User: The target is bacterial phosphopantetheine adenylyltransferase, an enzyme of coenzyme A biosynthesis.

Target sequence: MSKIGVFPGSFDPFTKGHEAVVRKSLGLFDKIIIAVGINSSKNYMFELEKRFEHINELFKNDDQVEVQSFQKLTVEFCKEVGASHIVRGLRDSKDFQYEKSIAHMNFDISGIDTVFFLTEQKYSAINSSIIREIHRNNGSIEPFVTKPHLLV

Starting design, an 82-residue minibinder: EEELDVELREDPEKGEIYLILELRRKDENGNEEVLRIEYKVPKSKFRKLLPSIIEDAYEDLYDYFGDTDEAYSILDELMELQ

Computed backbone of the complex, before any changes:
């Protein structure tokens, strides 16, 4: 059976930390779907089409990687595409027990398990909210985002 | 400073429940900033899907706030819905 993992997020923007997680996951899955979540009530800094094109460009030569958008709960999307696992990066959260508890409950209800990959230390402080703040203030985001010119 | 509201709303015509997160706070210039995130599920599946809604909410709050006390306060309230 093909093993399919889903890496979900808003990716506003997709960061070097996100990129590293996807590349680590390729050793464990036959296919990784980078799933760009859409919530109609959220305000995004970068246009959906630009975020989609950006991620597609970064992985254009990676046959194991597919990019899709979705507007439903992550577990419902996983079932739609036949994924067995959600892929996440292990972040510098204050309470990993919280993340573990959520993943455990989700597995009990849905049968969709979660795999956490260690984040490289150089990317551990990177998150999209900080990057958006830098961009809003006309700072360069090249240290944190590969090919950021594709987002505008 | 900030005001947090977690609301459940039904749409009886579509048989759906919305879980709505709304946070109001002032930015550096004194302007009110409103974050609003909605999760919509069939009413018949709400209790089954609630842990999955919480998972998605965790990611959305982290994306907006980063690793901050505000995000954890909202998540604690969501966990009480179970």
């Amino acid at each position: 059976m093909s093993k399919i993992g889903v890496f979900p997020g808003s990716f506003d923007p997709f960061t070097k930390g996100h990129e590293a997680v996807v590349r680590k996951s390729l050793g464990l899955f036959d296919k990784i779907i980078i799933a760009v979540g859409i919530n109609s009530s959220k305000n995004y800094m970068f246009e959906l089409e630009k975020r989609f094109e950006h991620i597609n460009e970064l992985f254009k030569n990676d046959d194991q990687v597919e990019v899709q958008s979705f507007q439903k709960l992550t577990v419902e999307f996983c079932k739609e595409v036949g994924a067995s696992h959600i892929v996440r990066g292990l972040r510098d959260s204050k309470d990993f027990q919280y993340e573990k508890s959520i993943a455990h409950m989700n597995f009990d209800i849905s049968g969709i398990d979660t795999v956490f990959f260690l984040t490289e230390q150089k990317y551990s402080a990177i998150n999209s909210s900080i990057i958006r703040e830098i961009h809003r203030n006309n700072g360069s985001i090249e240290p944190f985002v590969t090919k950021p010119h594709l987002l505008v | 400073e900030e005001e947090l509201d977690v609301e459940l709303r039904e749409d009886p015509e579509k048989g759906e429940i919305y879980l709505i997160l709304e946070l109001r706070r002032k930015d550096e210039n004194g302007n009110e900033e409103v974050l609003r995130i909605e999760y919509k599920v069939p009413k018949s599946k709400f209790r089954k899907l609630l842990p999955s809604i919480i998972e998605d909410a965790y990611e959305d709050l982290y994306d907006y706030f980063g690793d901050t006390d505000e995000a954890y306060s909202i998540l604690d309230e969501l966990m009480e819905l179970q």

What is the site like?

Reply: It combines basic target residues (K42, R88, R91, R132) with nonpolar ones (L73, I102, M105, I109). The binder's first helix runs across both groups, while its third strand lies along the target loop around N39. The structures and outcomes discussed here are all computed, not measured.

User: The first trial is Y58H. Binder Y58, in the first helix, hydrogen bonds to target E99 and rests against I102. Is the edit favourable or unfavourable for binding?

Reply: Neither; it looks neutral in the prediction, so the starting design remains the baseline. H58 touches target Y98, E99 and I102 and hydrogen bonds to D95. One polar ring probably stands in for another.

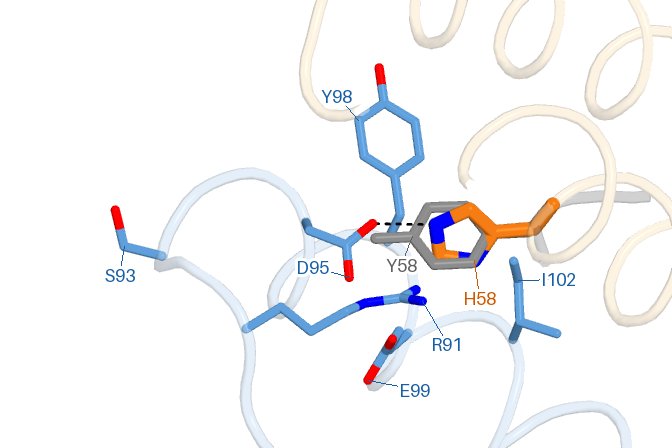
Y58H, with the old side chain in gray, the new one in orange, and target residues including D95, Y98, E99 and I102 in blue. In every panel, a dashed line is a polar contact in that particular model; some don't hold up in repeat predictions, and the text doesn't count them.

User: Binder E38, in the third strand, has a backbone hydrogen bond to target N39 and also bonds to S41. Is E38Q worth it?

Reply: Not for binding; little change is expected, and the baseline stays. Q38 keeps the bond to target N39 but loses the one to S41, suggesting that neither that bond nor the charge matters much.

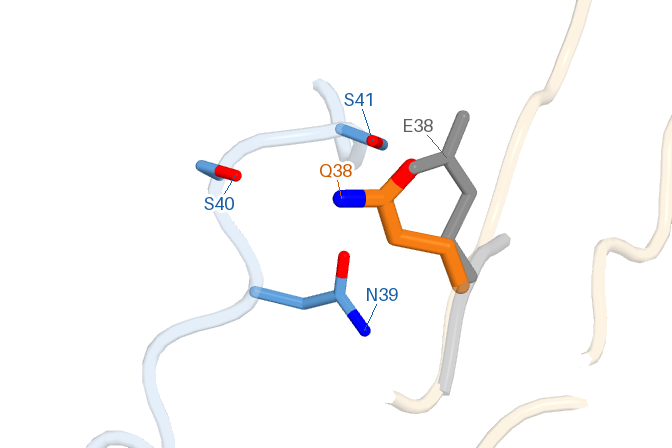
E38Q beside target N39, S40 and S41.

User: In the binder's first helix, Y62 leans on target R91, and D63 forms salt bridges with target K42 and R132. Does the Y62F and D63K variant lose affinity?

Reply: Yes, a large loss is predicted, and both edits are dropped. The variant cannot be placed reliably, so its contacts are unknown. A lysine facing basic residues could be repelled, though this trial cannot separate the edits.

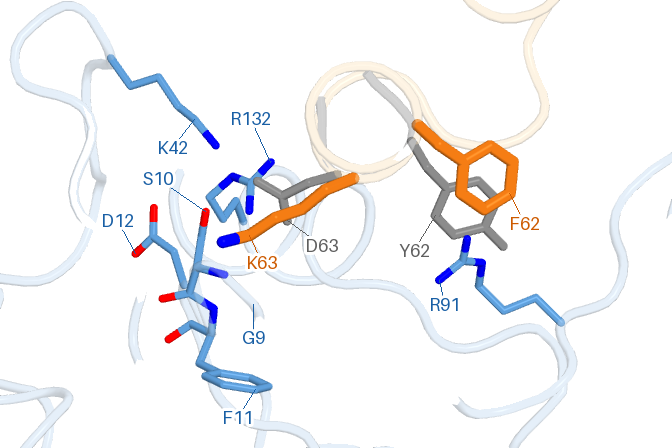
Y62F and D63K laid onto the baseline's pose, near target K42, R91 and R132.

User: Binder S52, in the first helix, touches target V75 and hydrogen bonds to N106. Binder Y72, in the second helix, touches target K94. Is S52D with Y72F favourable or unfavourable?

Reply: Unfavourable, by prediction, so the baseline holds. No dependable arrangement emerges. The cost might come from a charge beside nonpolar target V75, from removing the tyrosine hydroxyl, or both.

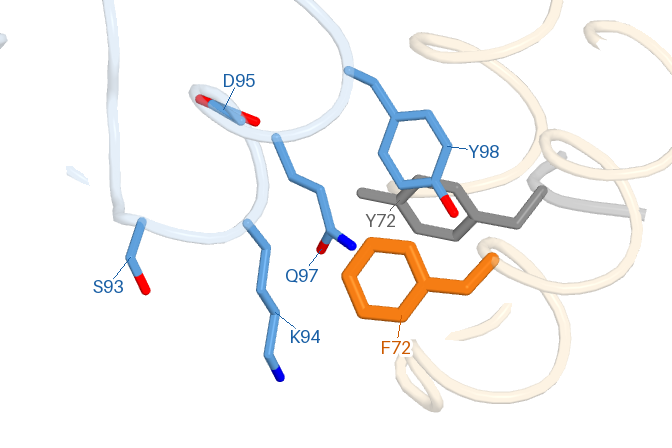
Y72F near target K94, D95 and Y98.

User: I'm thinking about E59Y with D63T. In the first helix, binder E59 pairs with target R88 and R91, as binder D63 does with target K42 and R132. Worth it?

Reply: Probably not; binding is predicted to fall sharply, and neither edit is kept. Where this variant sits is uncertain. Removing both acids plausibly leaves the basic patch without partners, but either edit could dominate.

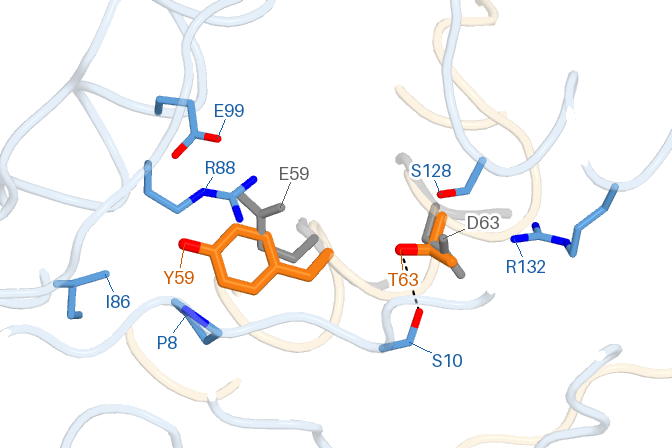
E59Y and D63T with target I86, R88, E99 and R132.

User: On the third strand, binder I37 lies against target K42, and binder E38 bonds to target N39 and S41. Does I37T with E38D lose affinity?

Reply: Yes, modelled affinity drops steeply, so the baseline is unchanged. There is no trustworthy structure to inspect. Threonine offers less nonpolar surface and aspartate generally suits strands poorly, so either might unsettle this edge of the interface.

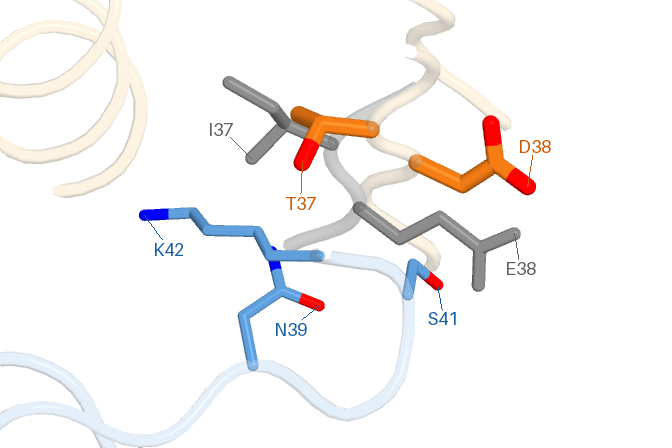
I37T and E38D beside target N39, S41 and K42.

User: Now take D63S alone, replacing the binder acid that bridges target K42 and R132. Favourable or unfavourable?

Reply: Unfavourable, with a large predicted loss, and it is not kept. The new contacts cannot be assigned, but this trial isolates the position. A negative charge here probably matters, which could also account for the losses with D63K and D63T.

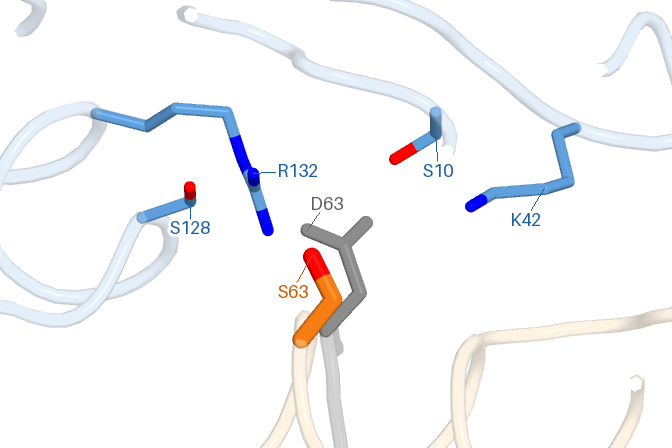
D63S near target S10, K42, S128 and R132.

User: What about E38A, trimming the binder strand residue that bonds to target N39 and S41? Worth it?

Reply: Not for binding; no real change is expected, and the baseline keeps E38. A38 hydrogen bonds to target N39 and S41 through its backbone, so the main chain appears to do the work here.

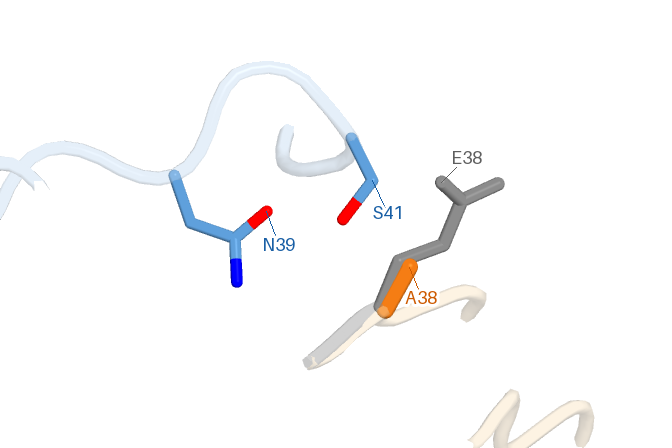
E38A beside target N39 and S41.

User: Binder E55, in the first helix, forms a salt bridge with target R88, touches I102 and hydrogen bonds to N106. Does the E55F variant lose affinity?

Reply: No, it is predicted to gain affinity, and it becomes the baseline. F55 nestles against target I86, I102, A103 and N106. Covering this largely nonpolar patch with a ring probably outweighs the lost polar bonds and the lost contact between binder L75 and target Y98.

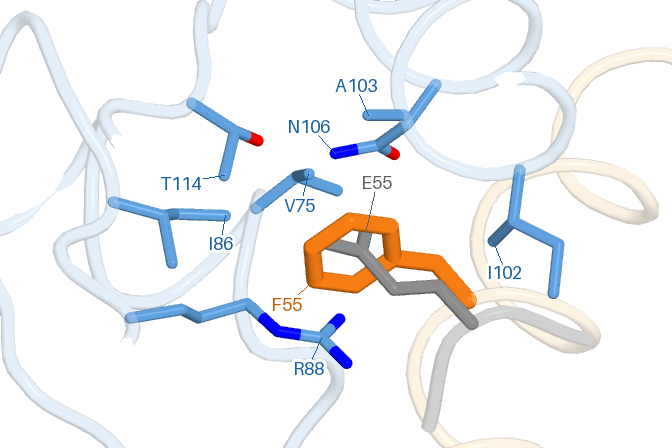
E55F among target I86, R88, I102, A103 and N106.

User: Next is E59F with D63E. Binder E59 has salt bridges to target R88 and R91, and binder D63 to target K42 and R132. Favourable or unfavourable?

Reply: Favourable in the prediction, so both join E55F in the baseline. F59 lies against target R88, E99, I102 and F116, while binder E63 hydrogen bonds to target H18. The old salt bridges go, as does that of binder D60 to target K42, but binder E33 now pairs with target R132 and R136. The ring may extend the nonpolar contact while glutamate preserves a useful charge, though neither edit can be credited alone.

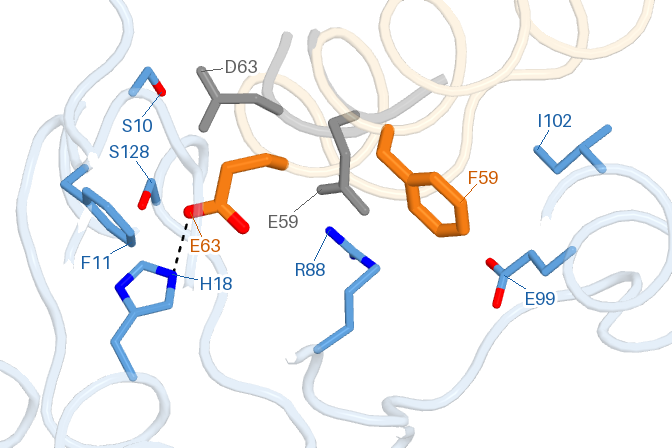
E59F and D63E with target H18, R88, E99 and I102.

User: Binder A57, in the first helix, has no consistent contact with the target. Is A57V worth making?

Reply: Probably not; binding is predicted to fall, so alanine stays. V57 makes no lasting contact either, and a backbone bond from binder E38 to target N39 disappears. The contacts give no clear cause, though a branched side chain may suit this helix less well.

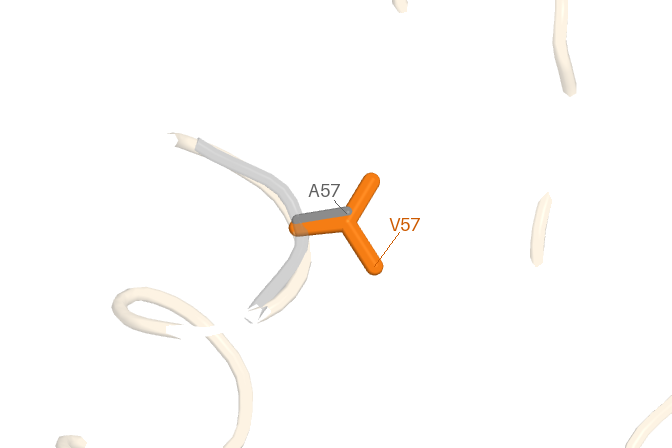
A57V, with no target residue close enough to be drawn.

User: Binder S52 still hydrogen bonds to target N106. Does the S52A variant lose affinity?

Reply: No, predicted affinity is preserved, though without a gain the baseline keeps serine. A52 only grazes target L73, V75, N106 and I109. The hydrogen bond seems dispensable, and a small, uncharged residue may be enough.

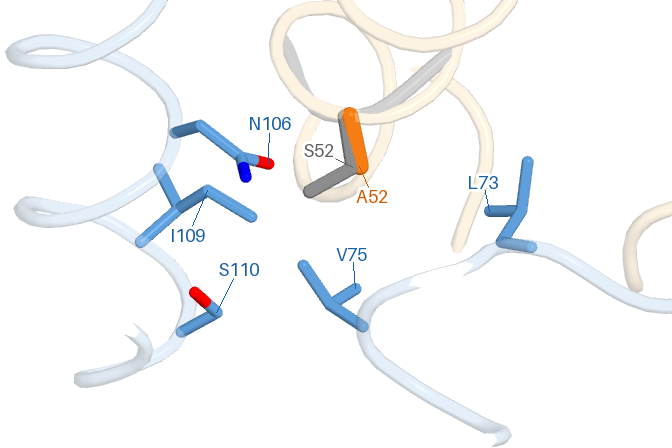
S52A near target L73, V75, N106 and I109.

User: In the first helix, binder P51 touches target M105 and I109, and binder F59 touches target R88, E99, I102 and F116. Is P51K with F59M favourable or unfavourable?

Reply: Strongly unfavourable, as computed, and the baseline stands. K51 still meets target M105 and I109. Binder M59 keeps target R88 but trades the ring's other partners for P8 and T74. Losing the ring's packing, putting a charge on a nonpolar patch, or both could be responsible.

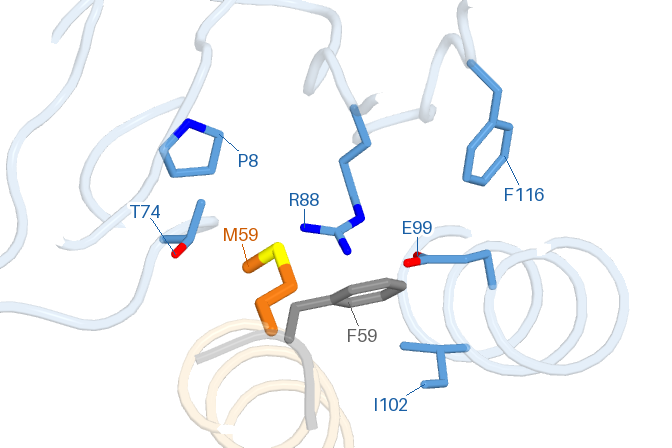
F59M among target P8, T74, R88, I102 and F116.

User: Binder I54, in the first helix, just brushes target Y98 and I102. Binder loop residue D67 touches target S93 and K94 and bonds to the K94 backbone. Is I54Y with D67S worth it?

Reply: Probably not; weaker binding is expected, and neither is carried forward. Y54 only skims target M105, and binder S67 has no stable partner. The loop may lose its hold while the larger ring adds little, but the effects are not separated.

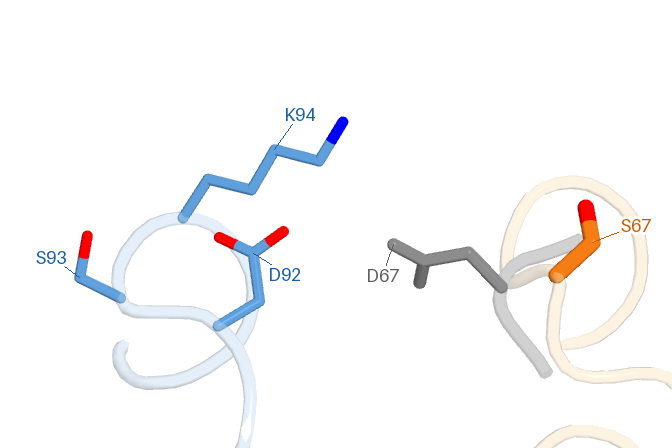
D67S beside target D92, S93 and K94.

User: Binder T68, in the same loop, makes no regular contact with the target. Does T68S lose affinity?

Reply: Yes, a loss is predicted, so threonine stays. Binder S68 and Y62 gain hydrogen bonds to target D95, but binder Y62, Y64 and D67 lose contacts with target S93, Y44 and the K94 backbone, respectively. Threonine may help shape the loop, so that its neighbours meet the target well.

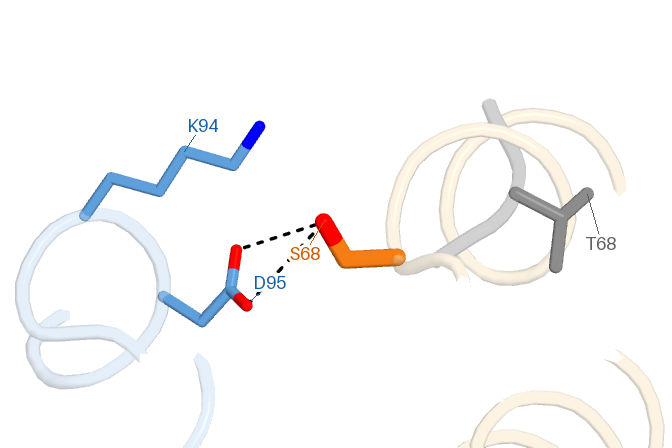
T68S beside target K94 and D95.

User: Binder I37, on the third strand, now rests on target N39, and binder F59 on target R88, E99, I102 and F116. Is I37L with F59M favourable or unfavourable?

Reply: Unfavourable for predicted binding, and the baseline is retained. L37 scarcely reaches target N39, and binder M59 touches target P8 and R88. Both trials containing F59M lose the ring's contacts with target I102 and F116, which hints at their value, although neither isolates that edit.

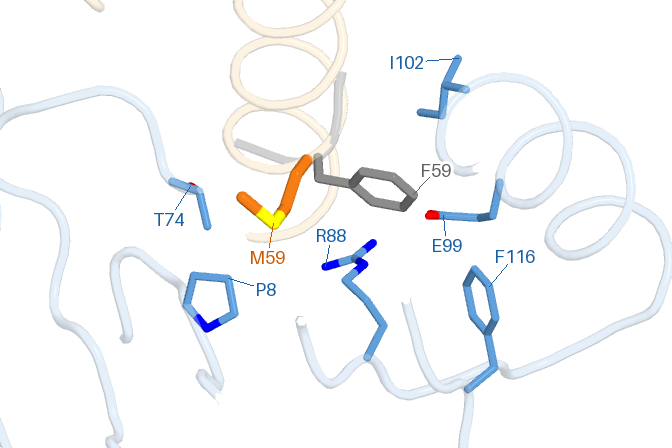
F59M with target P8, R88, E99, I102 and F116.

User: Which design is best overall?

Reply: The one carrying E55F, E59F and D63E. It is predicted to bind far better than the start, with a confidently modelled interface.

Final sequence: EEELDVELREDPEKGEIYLILELRRKDENGNEEVLRIEYKVPKSKFRKLLPSIIFDAYFDLYEYFGDTDEAYSILDELMELQ

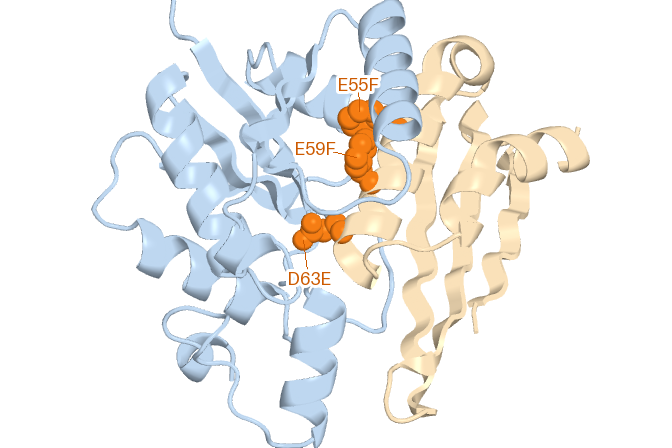
The whole final complex, with the target in pale blue, the binder in pale orange, and the E55F, E59F and D63E side chains as orange spheres.

User: So what does this target want from a binder?

Reply: The predictions favour a helix that presents aromatic rings to the surface around target I86, I102, A103 and F116. The evidence is clearest for binder F55, while F59 is supported only in combination with other edits. They also favour an acid at binder position 63, either aspartate or, alongside F59, glutamate.

Around that core, binder D56 bonds to target T74 and binder E33 pairs with target R132 and R136, though neither is tested by an edit. Binder position 38 seems to work through its backbone and accepts glutamine or alanine, position 52 accepts serine or alanine, and position 58 tyrosine or histidine.

The predictions argue against serine at binder position 63, and against A57V and T68S, even though the original residues at those two positions lack steady target contacts. Paired edits suggest, less firmly, keeping binder I37, P51 and D67, and avoiding a charge at 52 or methionine at 59.